# Nanobody swaps against chorismate mutase

The target is a chorismate mutase from the Terrabacteria group.

Target sequence: METVKAFRGATTVDANTREAILAATRELLTEMIARNKIDPRRVISVFFTATPDLNAAFPAEAARQLGYNDWALLDSVEMAVPGSLPRCIRVLIHAYHGGPGQEVQHVYLREAKTLRPDRVAARD

Starting nanobody, numbered sequentially: EVQLVESGGGVVQPGGSLRLSCVASRILDDYDPMAWYRQTPGNQRDWLATILSDGRTGYADSVKGRFTVSRDNAKNTVYLQMNSLRPEDTALYYCRDLQNPYWGQGTLVTVSS

Predicted structure:
Amino acid sequence: METVKAFRGATTVDANTREAILAATRELLTEMIARNKIDPRRVISVFFTATPDLNAAFPAEAARQLGYNDWALLDSVEMAVPGSLPRCIRVLIHAYHGGPGQEVQHVYLREAKTLRPDRVAARD
Amino acid sequence: EVQLVESGGGVVQPGGSLRLSCVASRILDDYDPMAWYRQTPGNQRDWLATILSDGRTGYADSVKGRFTVSRDNAKNTVYLQMNSLRPEDTALYYCRDLQNPYWGQGTLVTVSS
């Protein structure tokens, strides 16, 4: 039985430019879809956050470039917590997803690998 | 499991043309975006173009106007027509079903005088 699942992803961007933001976001979306075998027709919502130092493009444009034109997309600014990871893009996907035994794989790329849940869980 | 085989690469002079083919092992779904990427040594794969089953396309700025992507669903094949080739287009070219985690072997394009 399919249920709604939530998929988290994060990456970093080398520079505050339109192409760097879009390339990093395309990479992250593609890996989230592929590693989880998400059916794009079953996606409910996609939320993007960018840290305030990234303002040269809307990350959601990357989804449209990849052909996901029917998705419900929302861009937002990440809270500017001192000491947090700079030039960071996060993605949250809600989608109907396959039955038992299909584990959700959260995706952390580039410098965002320090945000991986298994690192936090291992400390506890 | 979907397998993709790229072909059509080769050596061409600057200004020349090549047509790459990507043959899929199964019938492409109406909603499966297909995309072309390329990779130079030491770098990650760069997105070049996407095509939807309804014929809509998108292109990276670096290739817009020179490259054209097309697909033939009856043959399970996607094409990349590359015109006005430049030395910086030298790379290993891949196609990908964007719902699939697998990469093929790629096809090498070399643009040199």

Every structure and effect described here comes from computer prediction, not measurement.

## CDR3 and the neighbouring loops

Problem: The first mutant has arginine in place of Gln99 and tyrosine in place of Asn100, which respectively pack against target Pro40 and graze target Ala34. Does this tend to improve or spoil predicted binding?

Solution: It tends to improve it, and this mutant becomes the reference. Arg99 hydrogen-bonds to the backbone of target Lys37 and Ile38 and lies against Asp39 and Pro40, while Tyr100 rests on target Lys37. Arginine's reach plausibly suits this loop, though either swap could be responsible.

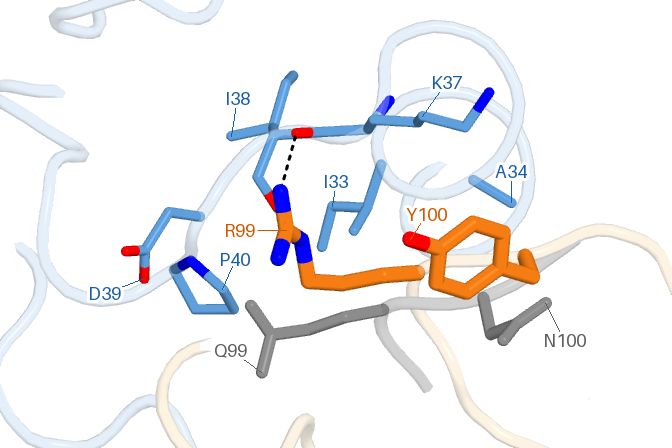
Arginine at 99 and tyrosine at 100 beside target Lys37 to Pro40, with old side chains gray, new ones orange and target residues blue. Here and below, any dashes link polar atoms that lie close in one sampled model; some don't hold up in repeat predictions, and the text doesn't count them.

Problem: Asparagine goes in place of Asp30, which has no steady contact, and glutamine in place of Thr50, which sits against target Leu66. Is predicted binding impaired?

Solution: Yes, severely, so the reference stays. No reliable complex emerges. Glutamine may be too long to fit beside the leucine, but the swaps cannot be separated.

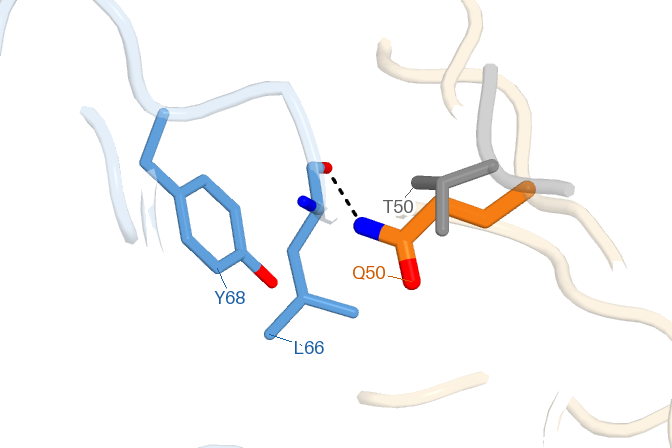
Glutamine in place of Thr50, with target Leu66 and Tyr68.

Problem: Arg56 and Arg96 form salt bridges with target Asp70 and Glu31, respectively. With tyrosine in place of each, is the mutant a poorer predicted binder than the reference?

Solution: Yes, far poorer, and it is dropped. Its placement is uncertain, leaving lost charges and awkward rings both possible explanations.

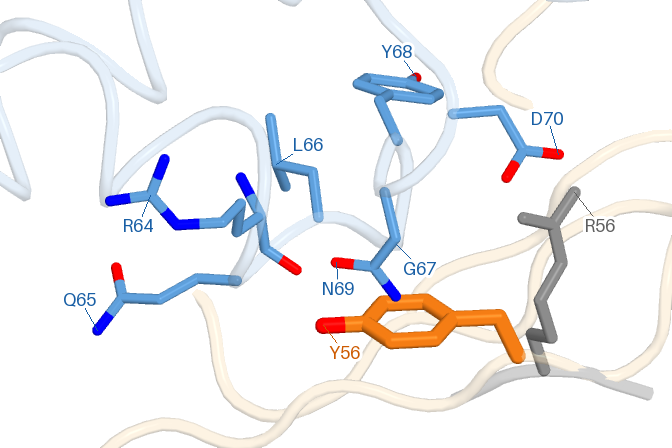
Tyrosine in place of Arg56, overlaid on the reference pose near target Arg64 to Asp70.

Problem: Glutamate goes in place of Leu98, which brushes target Thr30, Ile33, Ala34 and Tyr68, and histidine in place of the loop-binding Arg99. What is the modelled binding outcome?

Solution: A large reduction, with no dependable pose, so neither swap is kept. A charge may be unwelcome on this largely nonpolar patch, and histidine lacks arginine's reach.

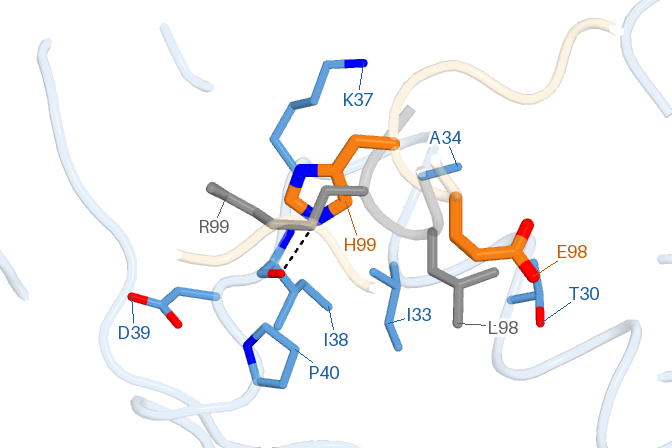
Glutamate at 98 and histidine at 99, with target Thr30, Ile33, Ala34 and Lys37 to Pro40.

Problem: Alanine goes in place of Pro33, which lies against target Pro40 and Tyr68, and asparagine in place of Arg99, still bonded to the target backbone. Would this be predicted to mature affinity?

Solution: No, predicted affinity erodes sharply, and the reference stands. The complex is poorly defined. Either lost ring packing or lost hydrogen bonds could account for it.

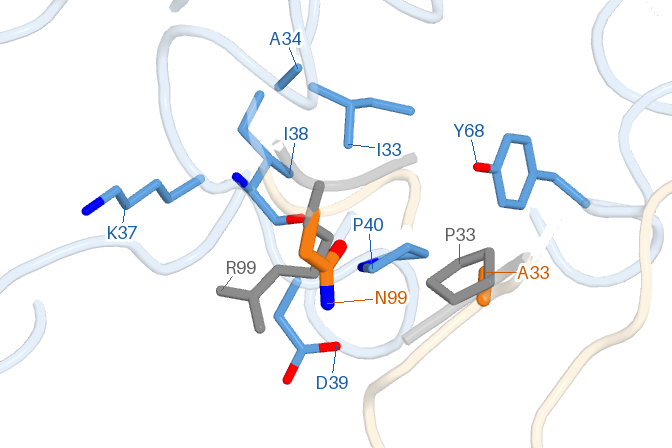
Alanine at 33 and asparagine at 99, with target Lys37 to Pro40 and Tyr68.

## The CDR1 and CDR2 edge

Problem: Threonine goes in place of Leu52, which covers target Gly67, and leucine in place of Gly58, which skims target Gln65. What is the expected binding outcome?

Solution: Probably unchanged binding, so the reference remains. Thr52 still meets Gly67, Leu58 packs against Gln65, and binder Thr50 bonds to Gln65's backbone. Losses elsewhere, including Arg56's salt bridge and Arg99's bond to target Lys37, may offset these gains.

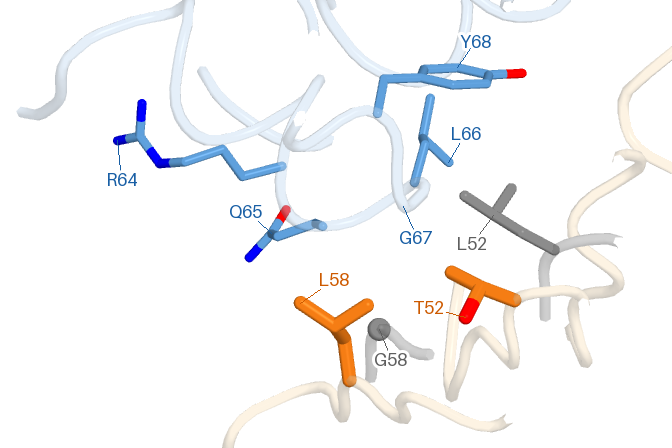
Threonine at 52 and leucine at 58 beside target Arg64 to Tyr68.

Problem: Tyr31 has no steady target contact in the reference. Does alanine in place of Tyr31 tend to improve or spoil predicted binding?

Solution: It seems to do neither, and is set aside. Ala31 only grazes target Asp39, Pro40 and Arg41, so the ring appears dispensable.

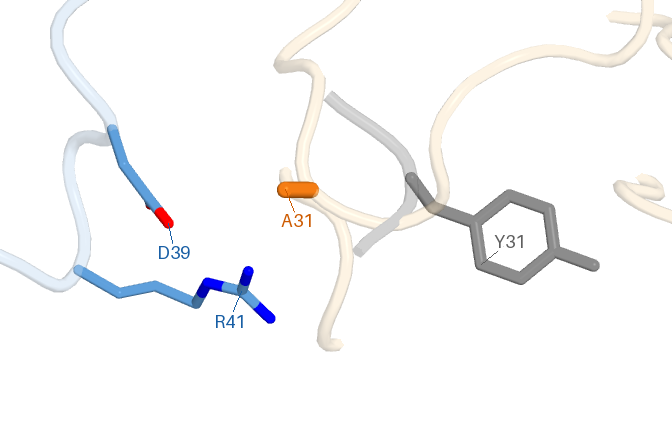
Alanine in place of Tyr31, near target Asp39 and Arg41.

Problem: Alanine in place of Tyr31 now comes with asparagine in place of Arg56, the partner of target Asp70. Is predicted binding impaired?

Solution: Not at all; it is enhanced, and both swaps enter the reference. Asn56 lightly touches target Gly67 and Asn69. Since alanine alone was neutral, Asn56 probably makes the difference, alone or with Ala31. The contacts do not explain why: a salt bridge disappears, and binder Asp54 now sits near the like-charged Asp70.

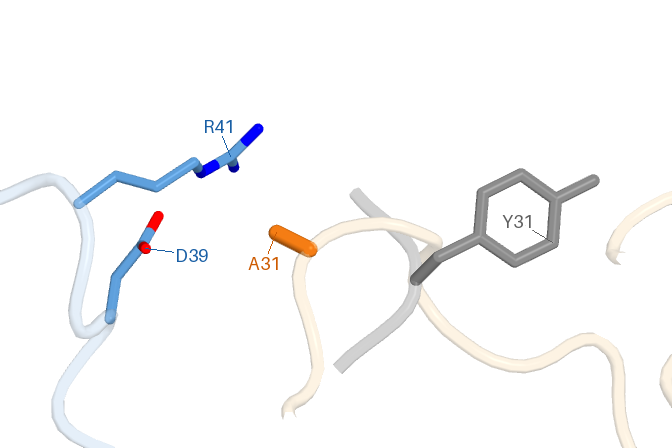
Alanine in place of Tyr31 in the double mutant, near target Asp39 and Arg41.

## Along the target's helices and loops

Problem: Leu98 sits loosely against target Thr30, Ile33, Ala34 and Tyr68. Does tyrosine in place of Leu98 make a poorer predicted binder than the reference?

Solution: Yes, much poorer, so leucine stays. Tyr98 packs against target Thr30 and Leu66, and its backbone bonds to that of Ala34. Added contacts do not explain a decline, but the ring may be too bulky to seat comfortably.

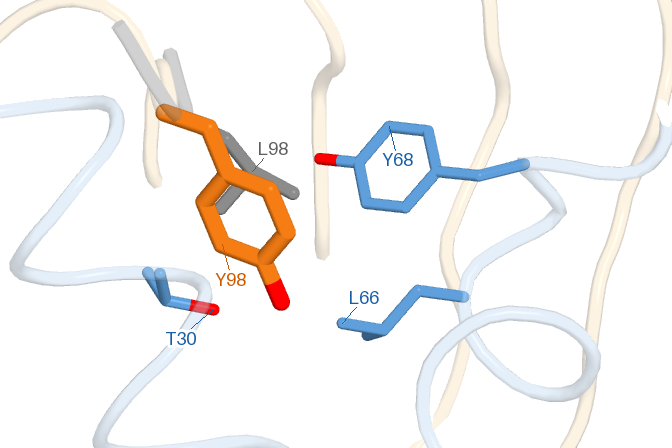
Tyrosine in place of Leu98, with target Thr30, Leu66 and Tyr68.

Problem: Threonine goes in place of Ser53, which grazes target Arg41, and methionine in place of Arg99, which bonds to target Lys37 and Ile38. What is the modelled binding outcome?

Solution: A steep reduction, without a trustworthy pose, and the mutant is discarded. Methionine is long but cannot donate arginine's side-chain hydrogen bonds. Thr53 may also contribute.

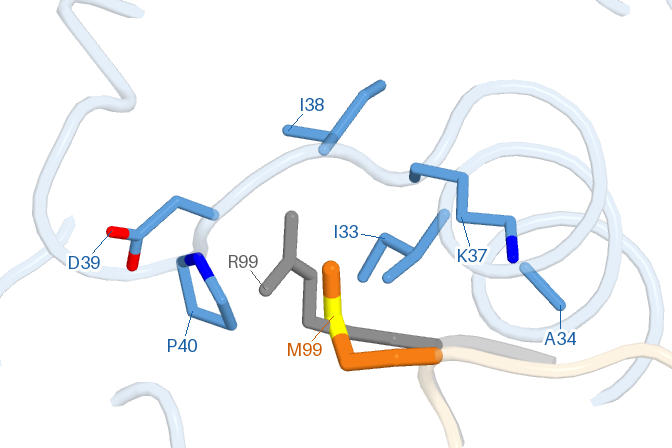
Methionine in place of Arg99, with target Ile33, Ala34 and Lys37 to Pro40.

Problem: Thr50 rests on target Leu66. Would histidine in place of Thr50 be a predicted affinity-maturing change?

Solution: No, predicted affinity falls heavily, and threonine stays. This swap alone leaves the docking uncertain. Together with the glutamine mutant, it suggests little room for larger polar side chains here.

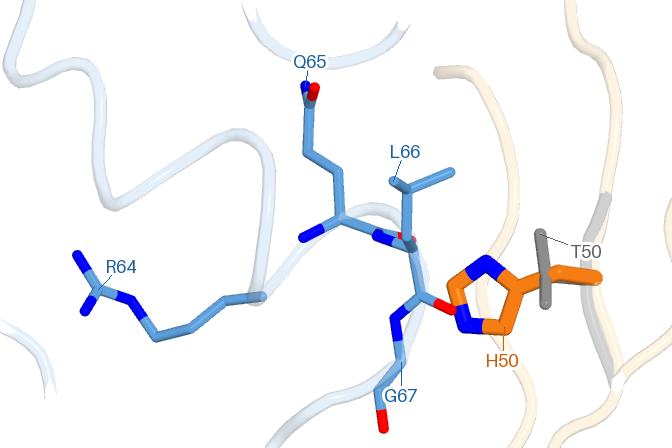
Histidine in place of Thr50, overlaid on the reference pose near target Arg64 to Gly67.

Problem: Pro101 makes only faint contact with target Ala34. What is the expected binding outcome of phenylalanine in place of Pro101?

Solution: Probably much diminished binding, so proline is retained. Phe101 spreads over target Glu31, Ala34 and Arg35, but Arg99 stops packing against target Ile38. Proline's rigidity may help hold CDR3 in position.

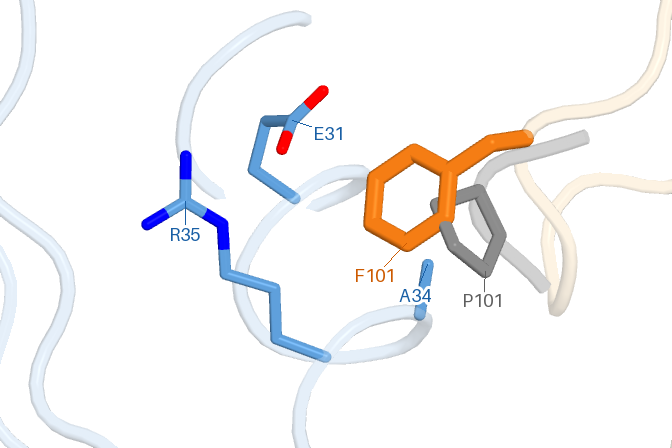
Phenylalanine in place of Pro101, with target Glu31, Ala34 and Arg35.

## Charged residues around the interface

Problem: Valine goes in place of Ile51, which has no steady contact, and asparagine in place of Tyr100, which leans on target Lys37. Does this tend to improve or spoil predicted binding?

Solution: It tends to improve it, giving a new reference. The restored Asn100 hydrogen-bonds to Lys37, and Arg99 gains packing against target Ile33. A small polar partner may suit the lysine, although Val51, still out of contact, could help indirectly.

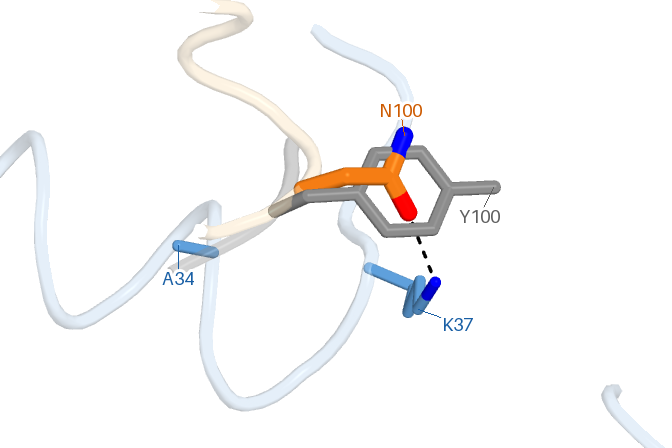
Asparagine in place of Tyr100, with target Ala34 and Lys37.

Problem: Arg96 pairs with target Glu31. Is predicted binding impaired by leucine in place of Arg96?

Solution: No, it is enhanced, and Leu96 joins the reference. Leucine makes no steady target contact, while binder Asn56 settles against target Asn69, so the benefit may be indirect. Both arginines replaced in the double-tyrosine mutant have now proved dispensable, which casts suspicion on its rings.

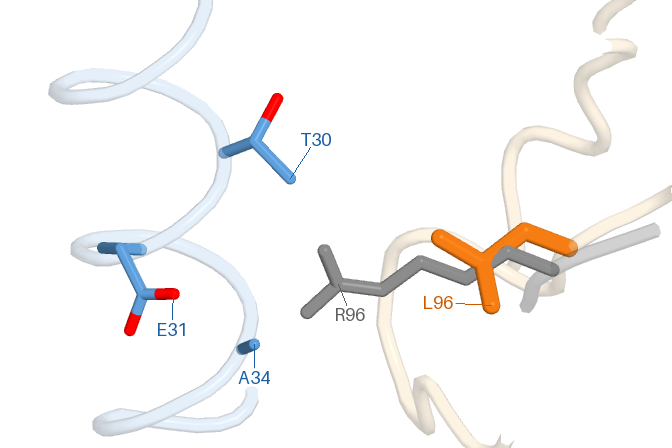
Leucine in place of Arg96, near target Thr30, Glu31 and Ala34.

Problem: Tyrosine goes in place of Asp30, which brushes target Arg41, and glutamate in place of Asn100, which bonds to target Lys37. Is this a poorer predicted binder than the reference?

Solution: Yes, far poorer, and it is not kept. Glu100 forms a salt bridge with Lys37, but Tyr30 finds no steady partner and binder Ala31 loses its packing on target Asp39. Disturbing CDR1 may be the cost, though neither swap is isolated.

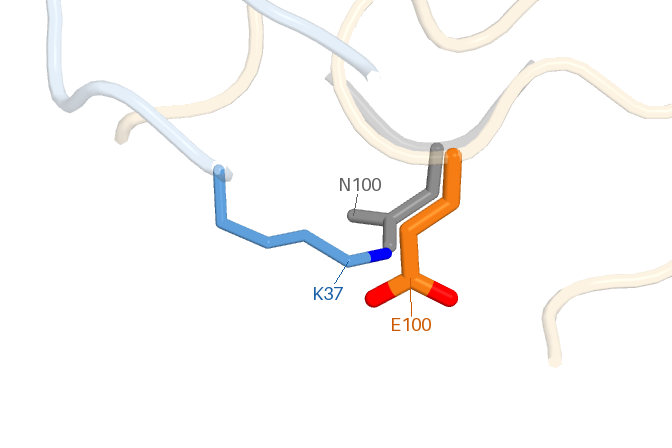
Glutamate in place of Asn100, beside target Lys37.

Problem: Valine goes in place of Ala31, which touches target Asp39, and asparagine in place of Asp54, which lies near the like-charged target Asp70. What is the modelled binding outcome?

Solution: A large reduction, so the reference holds. Val31 additionally reaches target Arg41, and Asn54 removes the charge repulsion. However, binder Asn56 trades its hydrogen bond and packing with target Asn69 for a bond to Gly67's backbone, a shift that may outweigh those gains.

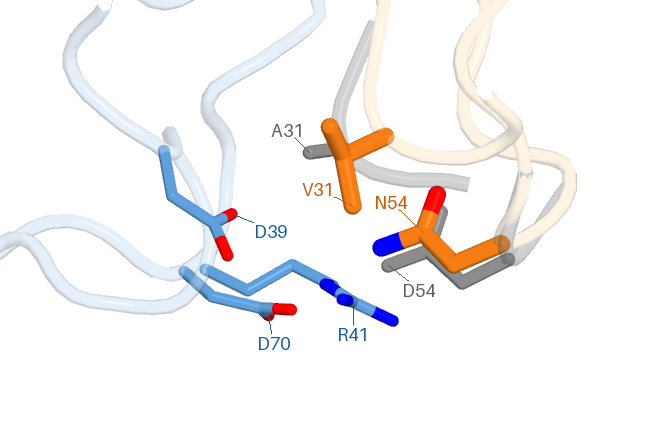
Valine at 31 and asparagine at 54, with target Asp39, Arg41 and Asp70.

## What the target asks of a binder

The best design carries Ala31, Val51, Asn56, Leu96 and Arg99. It has a confidently modelled interface and is predicted to bind far better than the start.

Final sequence: EVQLVESGGGVVQPGGSLRLSCVASRILDDADPMAWYRQTPGNQRDWLATVLSDGNTGYADSVKGRFTVSRDNAKNTVYLQMNSLRPEDTALYYCLDLRNPYWGQGTLVTVSS

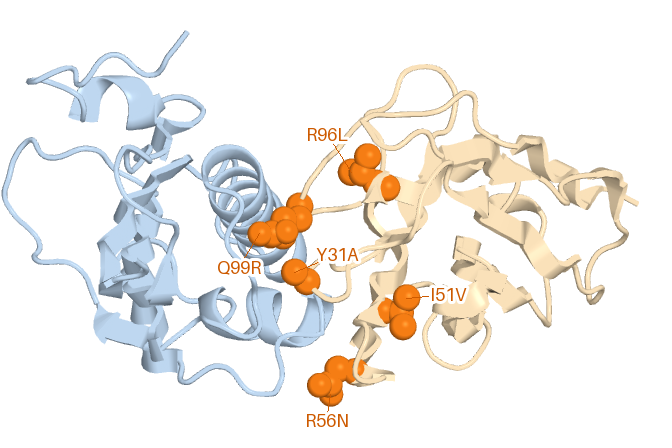
The whole final complex, with the target pale blue, the binder pale orange and side chains that differ from the start as orange spheres.

At the target's Lys37–Pro40 loop, the predictions favor a long hydrogen-bond donor, Arg99, reaching the backbone, with Asn100 meeting Lys37. Every mutant that replaces Arg99 fares far worse, though each carries a second swap. Compact Ala31 and Pro33 pack against target Asp39 and Pro40.

Against the helices, they favor modest side chains: Thr50 on target Leu66, Leu98 on Thr30 and Pro101 on Ala34. Larger rings at these three positions are best avoided. Framework Trp47, never varied, covers target Arg26, Gln65 and Leu66, and binder Asp61 pairs with target Arg18. At the other target loop, Leu52 lies over Gly67 and Tyr68, and neutral Asn56 bonds to Asn69.

The predictions also favor giving up the salt bridges at binder positions 56 and 96, so an added contact or charge pair should not be assumed to help.